# Fitting a nanobody to a fimbrial protein

The starting design is a 122-residue nanobody that sits across a patch of strands and loops on its target, a fimbrial protein. Every structure and outcome here is a computer prediction, not a laboratory measurement.

Target sequence: MIKQLTLASAITAAMALAPLTAHAFDGTVTITGTLSGATCDVKINNGSNNATVGLPGVSASTLSSKGATTGATNFTIALSNCTNATGKSVRTFFEAGPNVNTADGTLTNRAVSNAATNVSVQLLDIDGYALKAGDASQRNPSKTSVPIVNNGATMVYGAQYYAQGAATAGDVSTSVTYSIDYL

Starting nanobody: EVQLVESGGGVVQPGGSLRLSCAASGFTISDIFMYWYRQAAGIERELIASINRGGLIYYVDSVKGRFTISRDNSENTMYLQMNSLRAEDTGLYYCASSKRTYGISDTWIDYWGQGTLVTVSS

Folding the sequences together gives this model.
Amino acid sequence: MIKQLTLASAITAAMALAPLTAHAFDGTVTITGTLSGATCDVKINNGSNNATVGLPGVSASTLSSKGATTGATNFTIALSNCTNATGKSVRTFFEAGPNVNTADGTLTNRAVSNAATNVSVQLLDIDGYALKAGDASQRNPSKTSVPIVNNGATMVYGAQYYAQGAATAGDVSTSVTYSIDYL
Amino acid sequence: EVQLVESGGGVVQPGGSLRLSCAASGFTISDIFMYWYRQAAGIERELIASINRGGLIYYVDSVKGRFTISRDNSENTMYLQMNSLRAEDTGLYYCASSKRTYGISDTWIDYWGQGTLVTVSS
Repeated sequence: MIKQLTLASAITAAMALAPLTAHAFDGTVTITGTLSGATCDVKINNGSNNATVGLPGVSASTLSSKGATTGATNFTIALSNCTNATGKSVRTFFEAGPNVNTADGTLTNRAVSNAATNVSVQLLDIDGYALKAGDASQRNPSKTSVPIVNNGATMVYGAQYYAQGAATAGDVSTSVTYSIDYL
Repeated sequence: EVQLVESGGGVVQPGGSLRLSCAASGFTISDIFMYWYRQAAGIERELIASINRGGLIYYVDSVKGRFTISRDNSENTMYLQMNSLRAEDTGLYYCASSKRTYGISDTWIDYWGQGTLVTVSS
């Protein structure tokens, strides 16, 4: 009885010490479509209208002070089979929501275990500049849009890690919803 | 007068590397969308890589992990580092630019270079 419990406890302790934190961040952003007046089929990274974008593993030391960024990763939002859209352009609007930090428009980390701290996900617009999710600045008329041609369009956006302070290693998981603006 | 001038093409064995340059004049390369295209014989030009104004980079799947686009704003020059070259990478490589509209189709291109030839053969 006692010897078996001691061996089980030692094995469990060794397995509990196996690193879930062997290295840097592994981050994902889940991008979810909203019900908005879309006249096109939508695919993210050639998948579905809902998709997960993986961010690379990075060292927490690259995110040592507020405003530091790393791990920029593109994703595509492709429109096809557009109807009544000739002559229009498109641009994605990333919506406000429970994961959006209203002060800076970044996406808060919602990892449920082994969460990295002092890190959020910053979205990048078609021009490659930071965008604020939920903010009307995404609709500034000077922002780049993509014309619909042959009933389709492909937009390239980005996501990156953004330091809220000196980040700690761990998992990053967040989400954002989007809609398509027809211009 | 806008000019885009490619250089660095040549003959290389499979698995080899080349670095292409695109020297720009008449505009600042960080203010516009910059692209690399290639054209194999008998095929339409295809986009292979792009860098937008903010520095976000896009690659097509066939070159991802092997090619690296970059730019040097002080030299007003864009680069394409090509590693692990394959025979199917043979073709004429163009740099290109677009002012205010982003697109994956060449209908968005305002300026083209003359091209530099890359030949991958044993």

Residues are numbered sequentially along each chain, not by an antibody scheme.

The nanobody's CDR2 loop gathers around target D127. R53 forms a salt bridge with it, R53 and G54 hydrogen-bond to it backbone to backbone, and N52 rests against it while bonding to the backbone of target I126. Further along, L56, I57 and Y58 lie across the target's strands.

From CDR1, F33 also leans on target D127. In CDR3, T101, Y102, I104 and W108 cover a mostly nonpolar patch made of target I126, P147, V149, T154 and V156.

## Round 1: G54->I

When G54->I is introduced into the starting design, predicted binding declines sharply. The glycine's backbone bonds to that of target D127, whereas the variant has no reliable pose. A branched side chain probably lacks room where the chains run so close, and glycine stays.

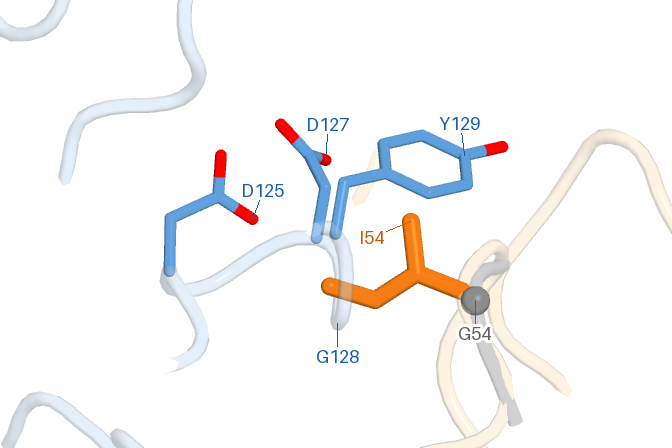
G54->I laid onto the earlier pose near target D127, G128 and Y129, with the old residue gray, the new one orange and the target's residues blue. Throughout, dashed lines are the polar contacts of just the one model drawn; the discussion ignores those that don't recur across predictions.

## Round 2: I104->L

The I104->L variant has higher predicted affinity than the starting design. Isoleucine touches target T154, while leucine reaches both T154 and V156, although binder T101 loses its contact with target P147. Branching one carbon further from the backbone seems to suit this strand surface better. L104 is carried forward.

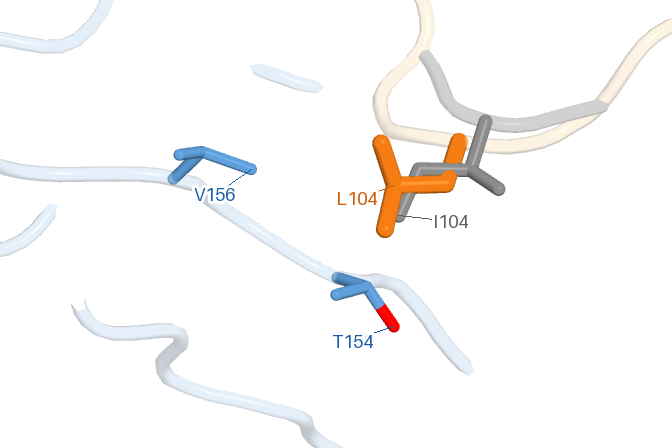
I104->L beside target T154 and V156.

## Round 3: N52->Q and L56->S

With N52->Q and L56->S present, modelled binding appears much weaker than in the best design so far. N52 had bonded to the backbone of target I126, and L56 had covered target N74, Y157 and G158. The variant cannot be placed with confidence. Glutamine may overreach the bond, or serine may leave the strands uncovered, but the effects cannot be separated. Neither is kept.

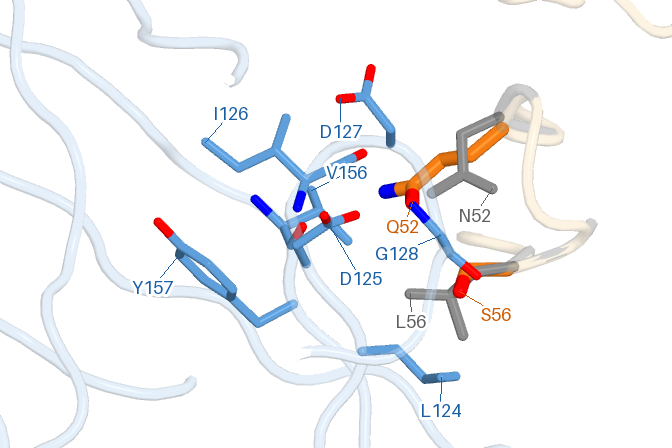
N52->Q and L56->S laid onto the earlier pose near target I126, D127 and Y157.

## Round 4: L56->R and Y102->F

Swapped into the best design so far, L56->R and Y102->F severely impair predicted binding, leaving no trustworthy pose. Arginine brings a long, charged side chain to leucine's place on the strands. Phenylalanine removes the hydroxyl from Y102, which at this stage rests on target P147. Either could be responsible, and both are dropped.

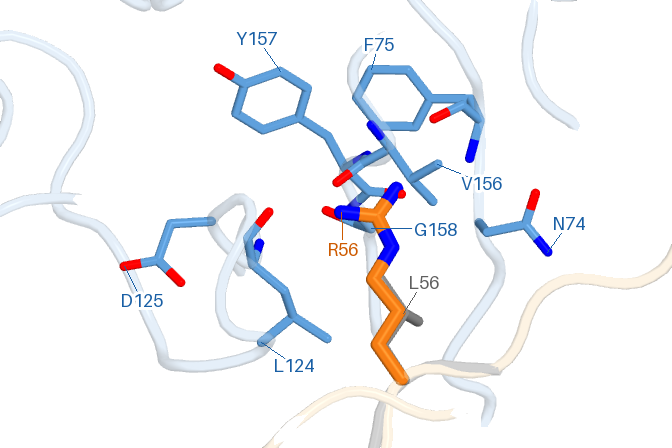
L56->R laid onto the earlier pose near target N74, Y157 and G158.

## Round 5: Y58->F

When Y58->F enters the best design so far, computed binding falls steeply. The tyrosine lies against target T76 and V156, and without its hydroxyl no dependable pose emerges. That hydroxyl has no identified hydrogen bond to the target, so the contacts do not explain the loss. Y58 stays.

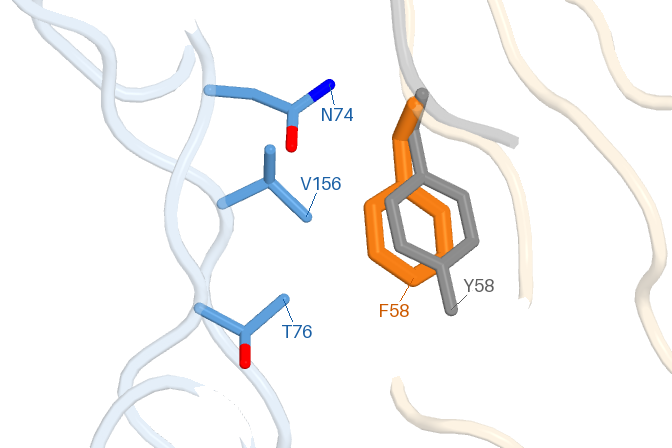
Y58->F beside target N74, T76 and V156.

## Round 6: L104->Y

The L104->Y variant has far lower predicted affinity than the best design so far. Leucine fits against target T154 and V156, but the tyrosine variant's placement is uncertain. A site that accepts isoleucine and leucine may be too tight for a large, rigid ring. L104 remains.

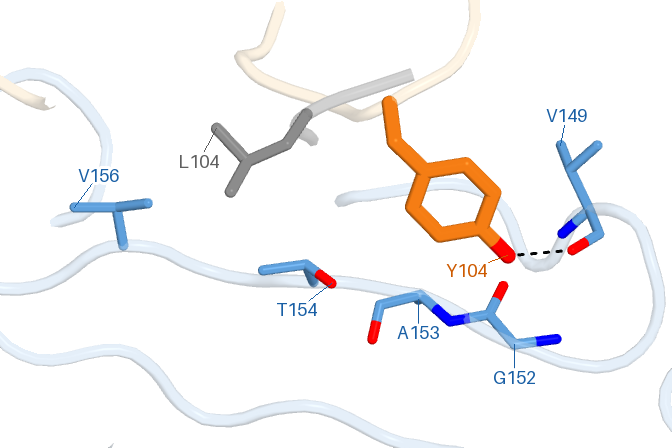
L104->Y beside target V149, T154 and V156.

## Round 7: R53->Q

In the presence of R53->Q, modelled binding appears greatly diminished. Arginine pairs with the negative charge of target D127 and lies against target Y129. The variant offers no convincing pose to inspect, but neutral glutamine cannot form a salt bridge, which is a likely cause. The mutation is discarded.

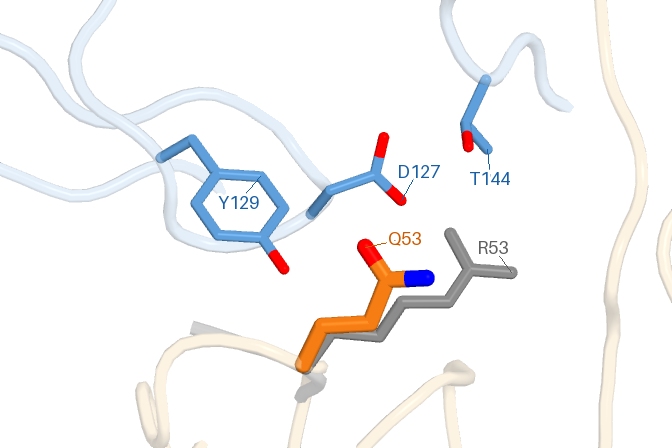
R53->Q beside target D127, Y129 and T144.

## Round 8: I32->Y and D106->S

Added to the best design so far, I32->Y and D106->S boost predicted binding. Neither position holds a steady contact with the target, before or after, so the contacts leave the gain unexplained. An aromatic ring in CDR1 or the loss of a negative charge in CDR3 might act indirectly, perhaps through loop shape. Both are carried forward.

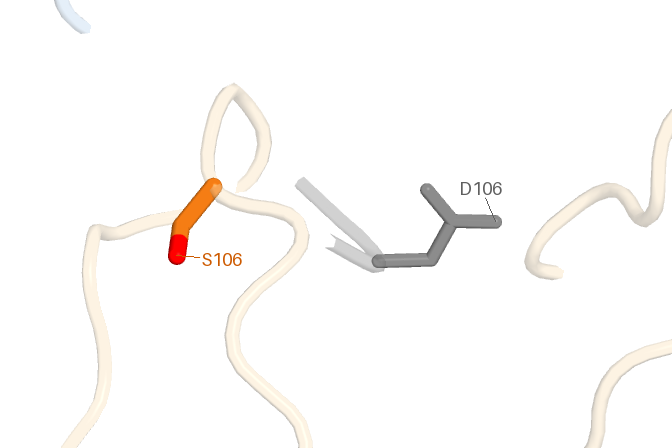
D106->S, with the old binder laid onto the new pose and no target residue close enough to draw.

## Round 9: G54->L and T101->F

When G54->L and T101->F are introduced, predicted binding drops far below that of the best design so far. G54 had bonded to the backbone of target D127, while T101 only grazed target I126, T144 and S145. The variant finds no clear placement. Extra bulk at either position could crowd the target's loops, and neither mutation is kept.

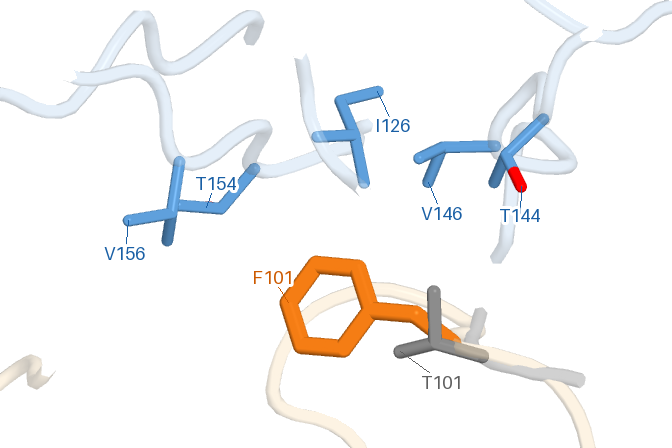
T101->F beside target I126, T144 and V146.

## Round 10: R53->K and I57->P

The variant with R53->K and I57->P has much higher predicted affinity than the best design so far. Lysine preserves the backbone bond and salt bridge to target D127 and the contact with target Y129, and now also packs against D127. Proline retains the backbone hydrogen bond to target N74, and its ring may stiffen CDR2.

Elsewhere, binder F33 gains contacts with target I126 and T144, and binder T101 bonds to the backbone of target S145. Binder L56 leaves target G158, and Y102 leaves target P147. The interface seems to settle differently as a whole, so neither mutation can take sole credit. Both are carried forward.

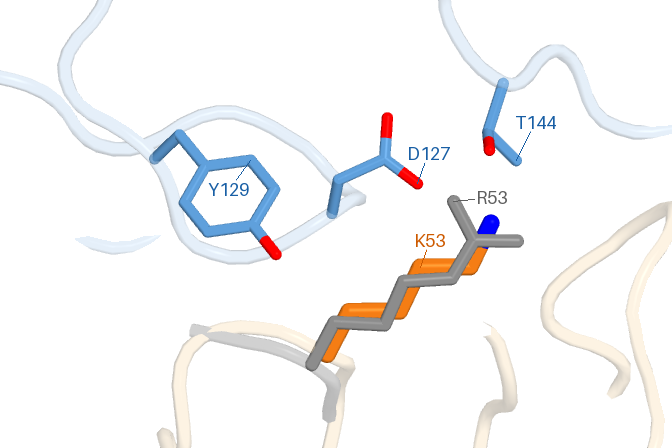
R53->K beside target D127, Y129 and T144.

## Round 11: Y102->H

In the presence of Y102->H, computed binding appears diminished. Tyrosine now lies against target I126 and V156, whereas histidine merely brushes target V146. The smaller, more polar ring is probably a poorer partner for those hydrophobic side chains. Y102 stays.

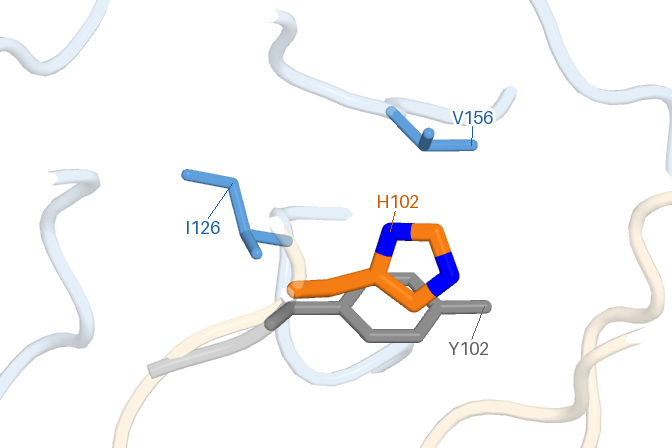
Y102->H beside target I126 and V156.

## Round 12: K53->F and T101->G

Swapped into the best design so far, K53->F and T101->G strongly impair predicted binding. Phenylalanine keeps the backbone bond and the packing at target D127 and Y129, but forfeits the salt bridge. Glycine gives up threonine's hydrogen bond to target S145 and its packing against P147, only skimming that loop. Both losses plausibly matter, and the pair is dropped.

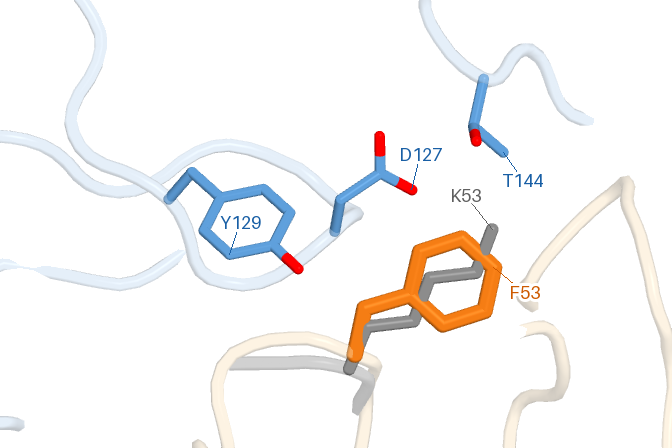
K53->F beside target D127, Y129 and T144.

## Round 13: L56->F

When L56->F is introduced into the best design so far, modelled binding declines sharply. Leucine now sits on target A72, T73 and N74, and phenylalanine touches these plus L124 and G158. However, binder K53 stops packing against target D127, and binder T101 loses its bond to target S145. The ring may win its local contacts by nudging the rest of the nanobody out of place. L56 stays.

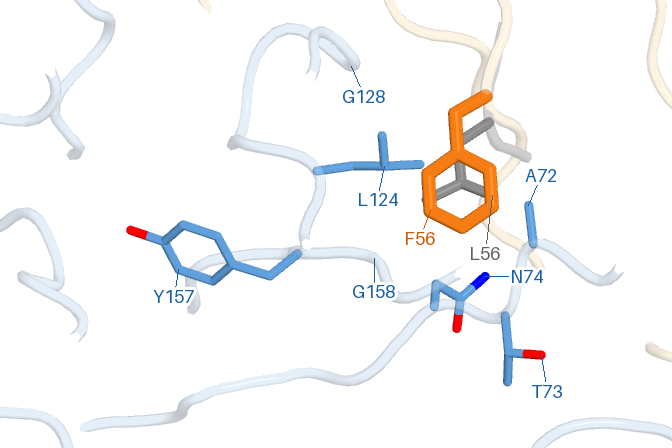
L56->F among target A72, T73, N74, L124 and G158.

## Round 14: K53->R and T101->P

The variant with K53->R and T101->P has far lower predicted affinity than the best design so far. Arginine keeps the salt bridge to target D127 and adds a hydrogen bond to target T144. Proline rests on target I126 and T144, replacing threonine's contacts with S145 and P147. Meanwhile, binder Y102 comes away from target I126 and V156, and F33 from target T144.

Because arginine served in earlier designs, a proline-induced change in CDR3 shape is a reasonable suspect, though this round does not isolate it. Neither is kept.

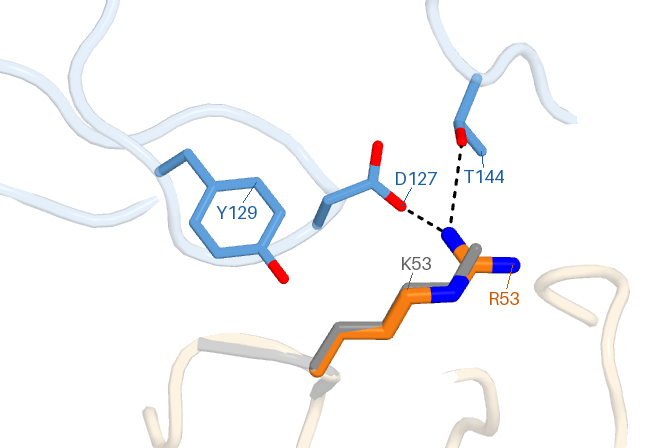
K53->R beside target D127, Y129 and T144.

## Round 15: G54->V

With G54->V present, computed binding appears much weaker. Valine touches target G128 and Y129 but loses glycine's backbone bond to D127. The binder also loses the hydrogen bonds from N52 to target I126 and from T101 to target S145, along with K53's contact with target Y129. A side chain here seems to pry the backbones apart, consistent with the isoleucine and leucine results. G54 remains.

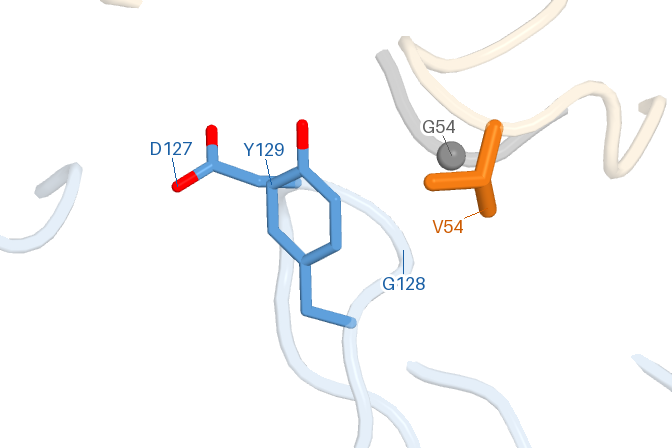
G54->V beside target D127, G128 and Y129.

## Round 16: L56->N and Y102->T

Placed in the best design so far, L56->N and Y102->T severely weaken predicted binding. Leucine's packing on target A72, T73 and N74 gives way to glancing contacts, and threonine holds nothing steadily where tyrosine met target I126 and V156. Binder T101 also loses its grip on target S145 and P147. Reduced hydrophobic coverage at either site could account for this, and both mutations are discarded.

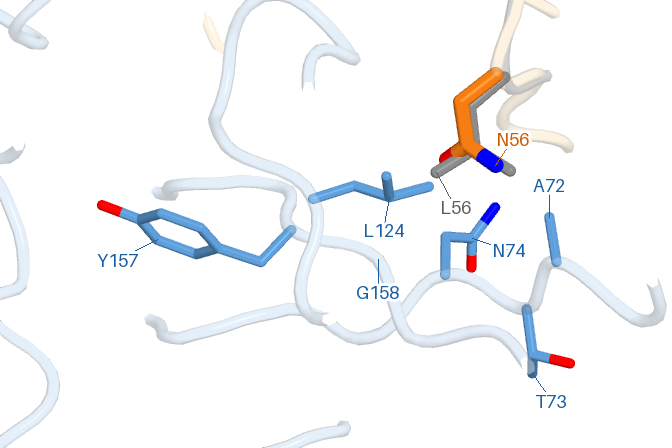
L56->N among target A72, T73, N74 and Y157.

## The final design

The best design overall comes from round 10 and carries I32->Y, R53->K, I57->P, I104->L and D106->S. Its predicted binding is far better than that of the start, and its interface is modelled with confidence.

Final nanobody: EVQLVESGGGVVQPGGSLRLSCAASGFTISDYFMYWYRQAAGIERELIASINKGGLPYYVDSVKGRFTISRDNSENTMYLQMNSLRAEDTGLYYCASSKRTYGLSSTWIDYWGQGTLVTVSS

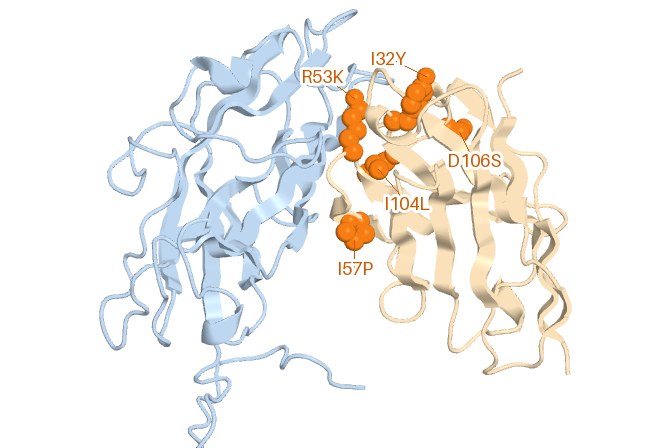
The final complex, with the target pale blue, the binder pale orange and the side chains that differ from the start as orange spheres.

## What this target wants from a binder

The predictions favor a close fit to the target loop around D127. On the binder, that means a positive charge at 53 for the salt bridge and glycine at 54 to let the backbones meet, with F33 and N52 alongside. Lysine at 53 together with proline at 57 is the best combination tried.

Along the target's strands, they favor leucine at binder positions 56 and 104 and tyrosine at 58. In CDR3, the preferred arrangement has T101 bonding to target S145, Y102 covering target I126 and V156, and W108 resting on target P147 and V149, though W108, like F33, was never varied. Binder Y32 and S106 help as a pair without steady target contact.

The predictions argue against bulk at binder position 54, a neutral residue at 53, aromatic rings at 56 or 104, removing the hydroxyl at 58, and smaller polar residues at 102. They also caution against gaining local contacts at the expense of hydrogen bonds to the target's backbone.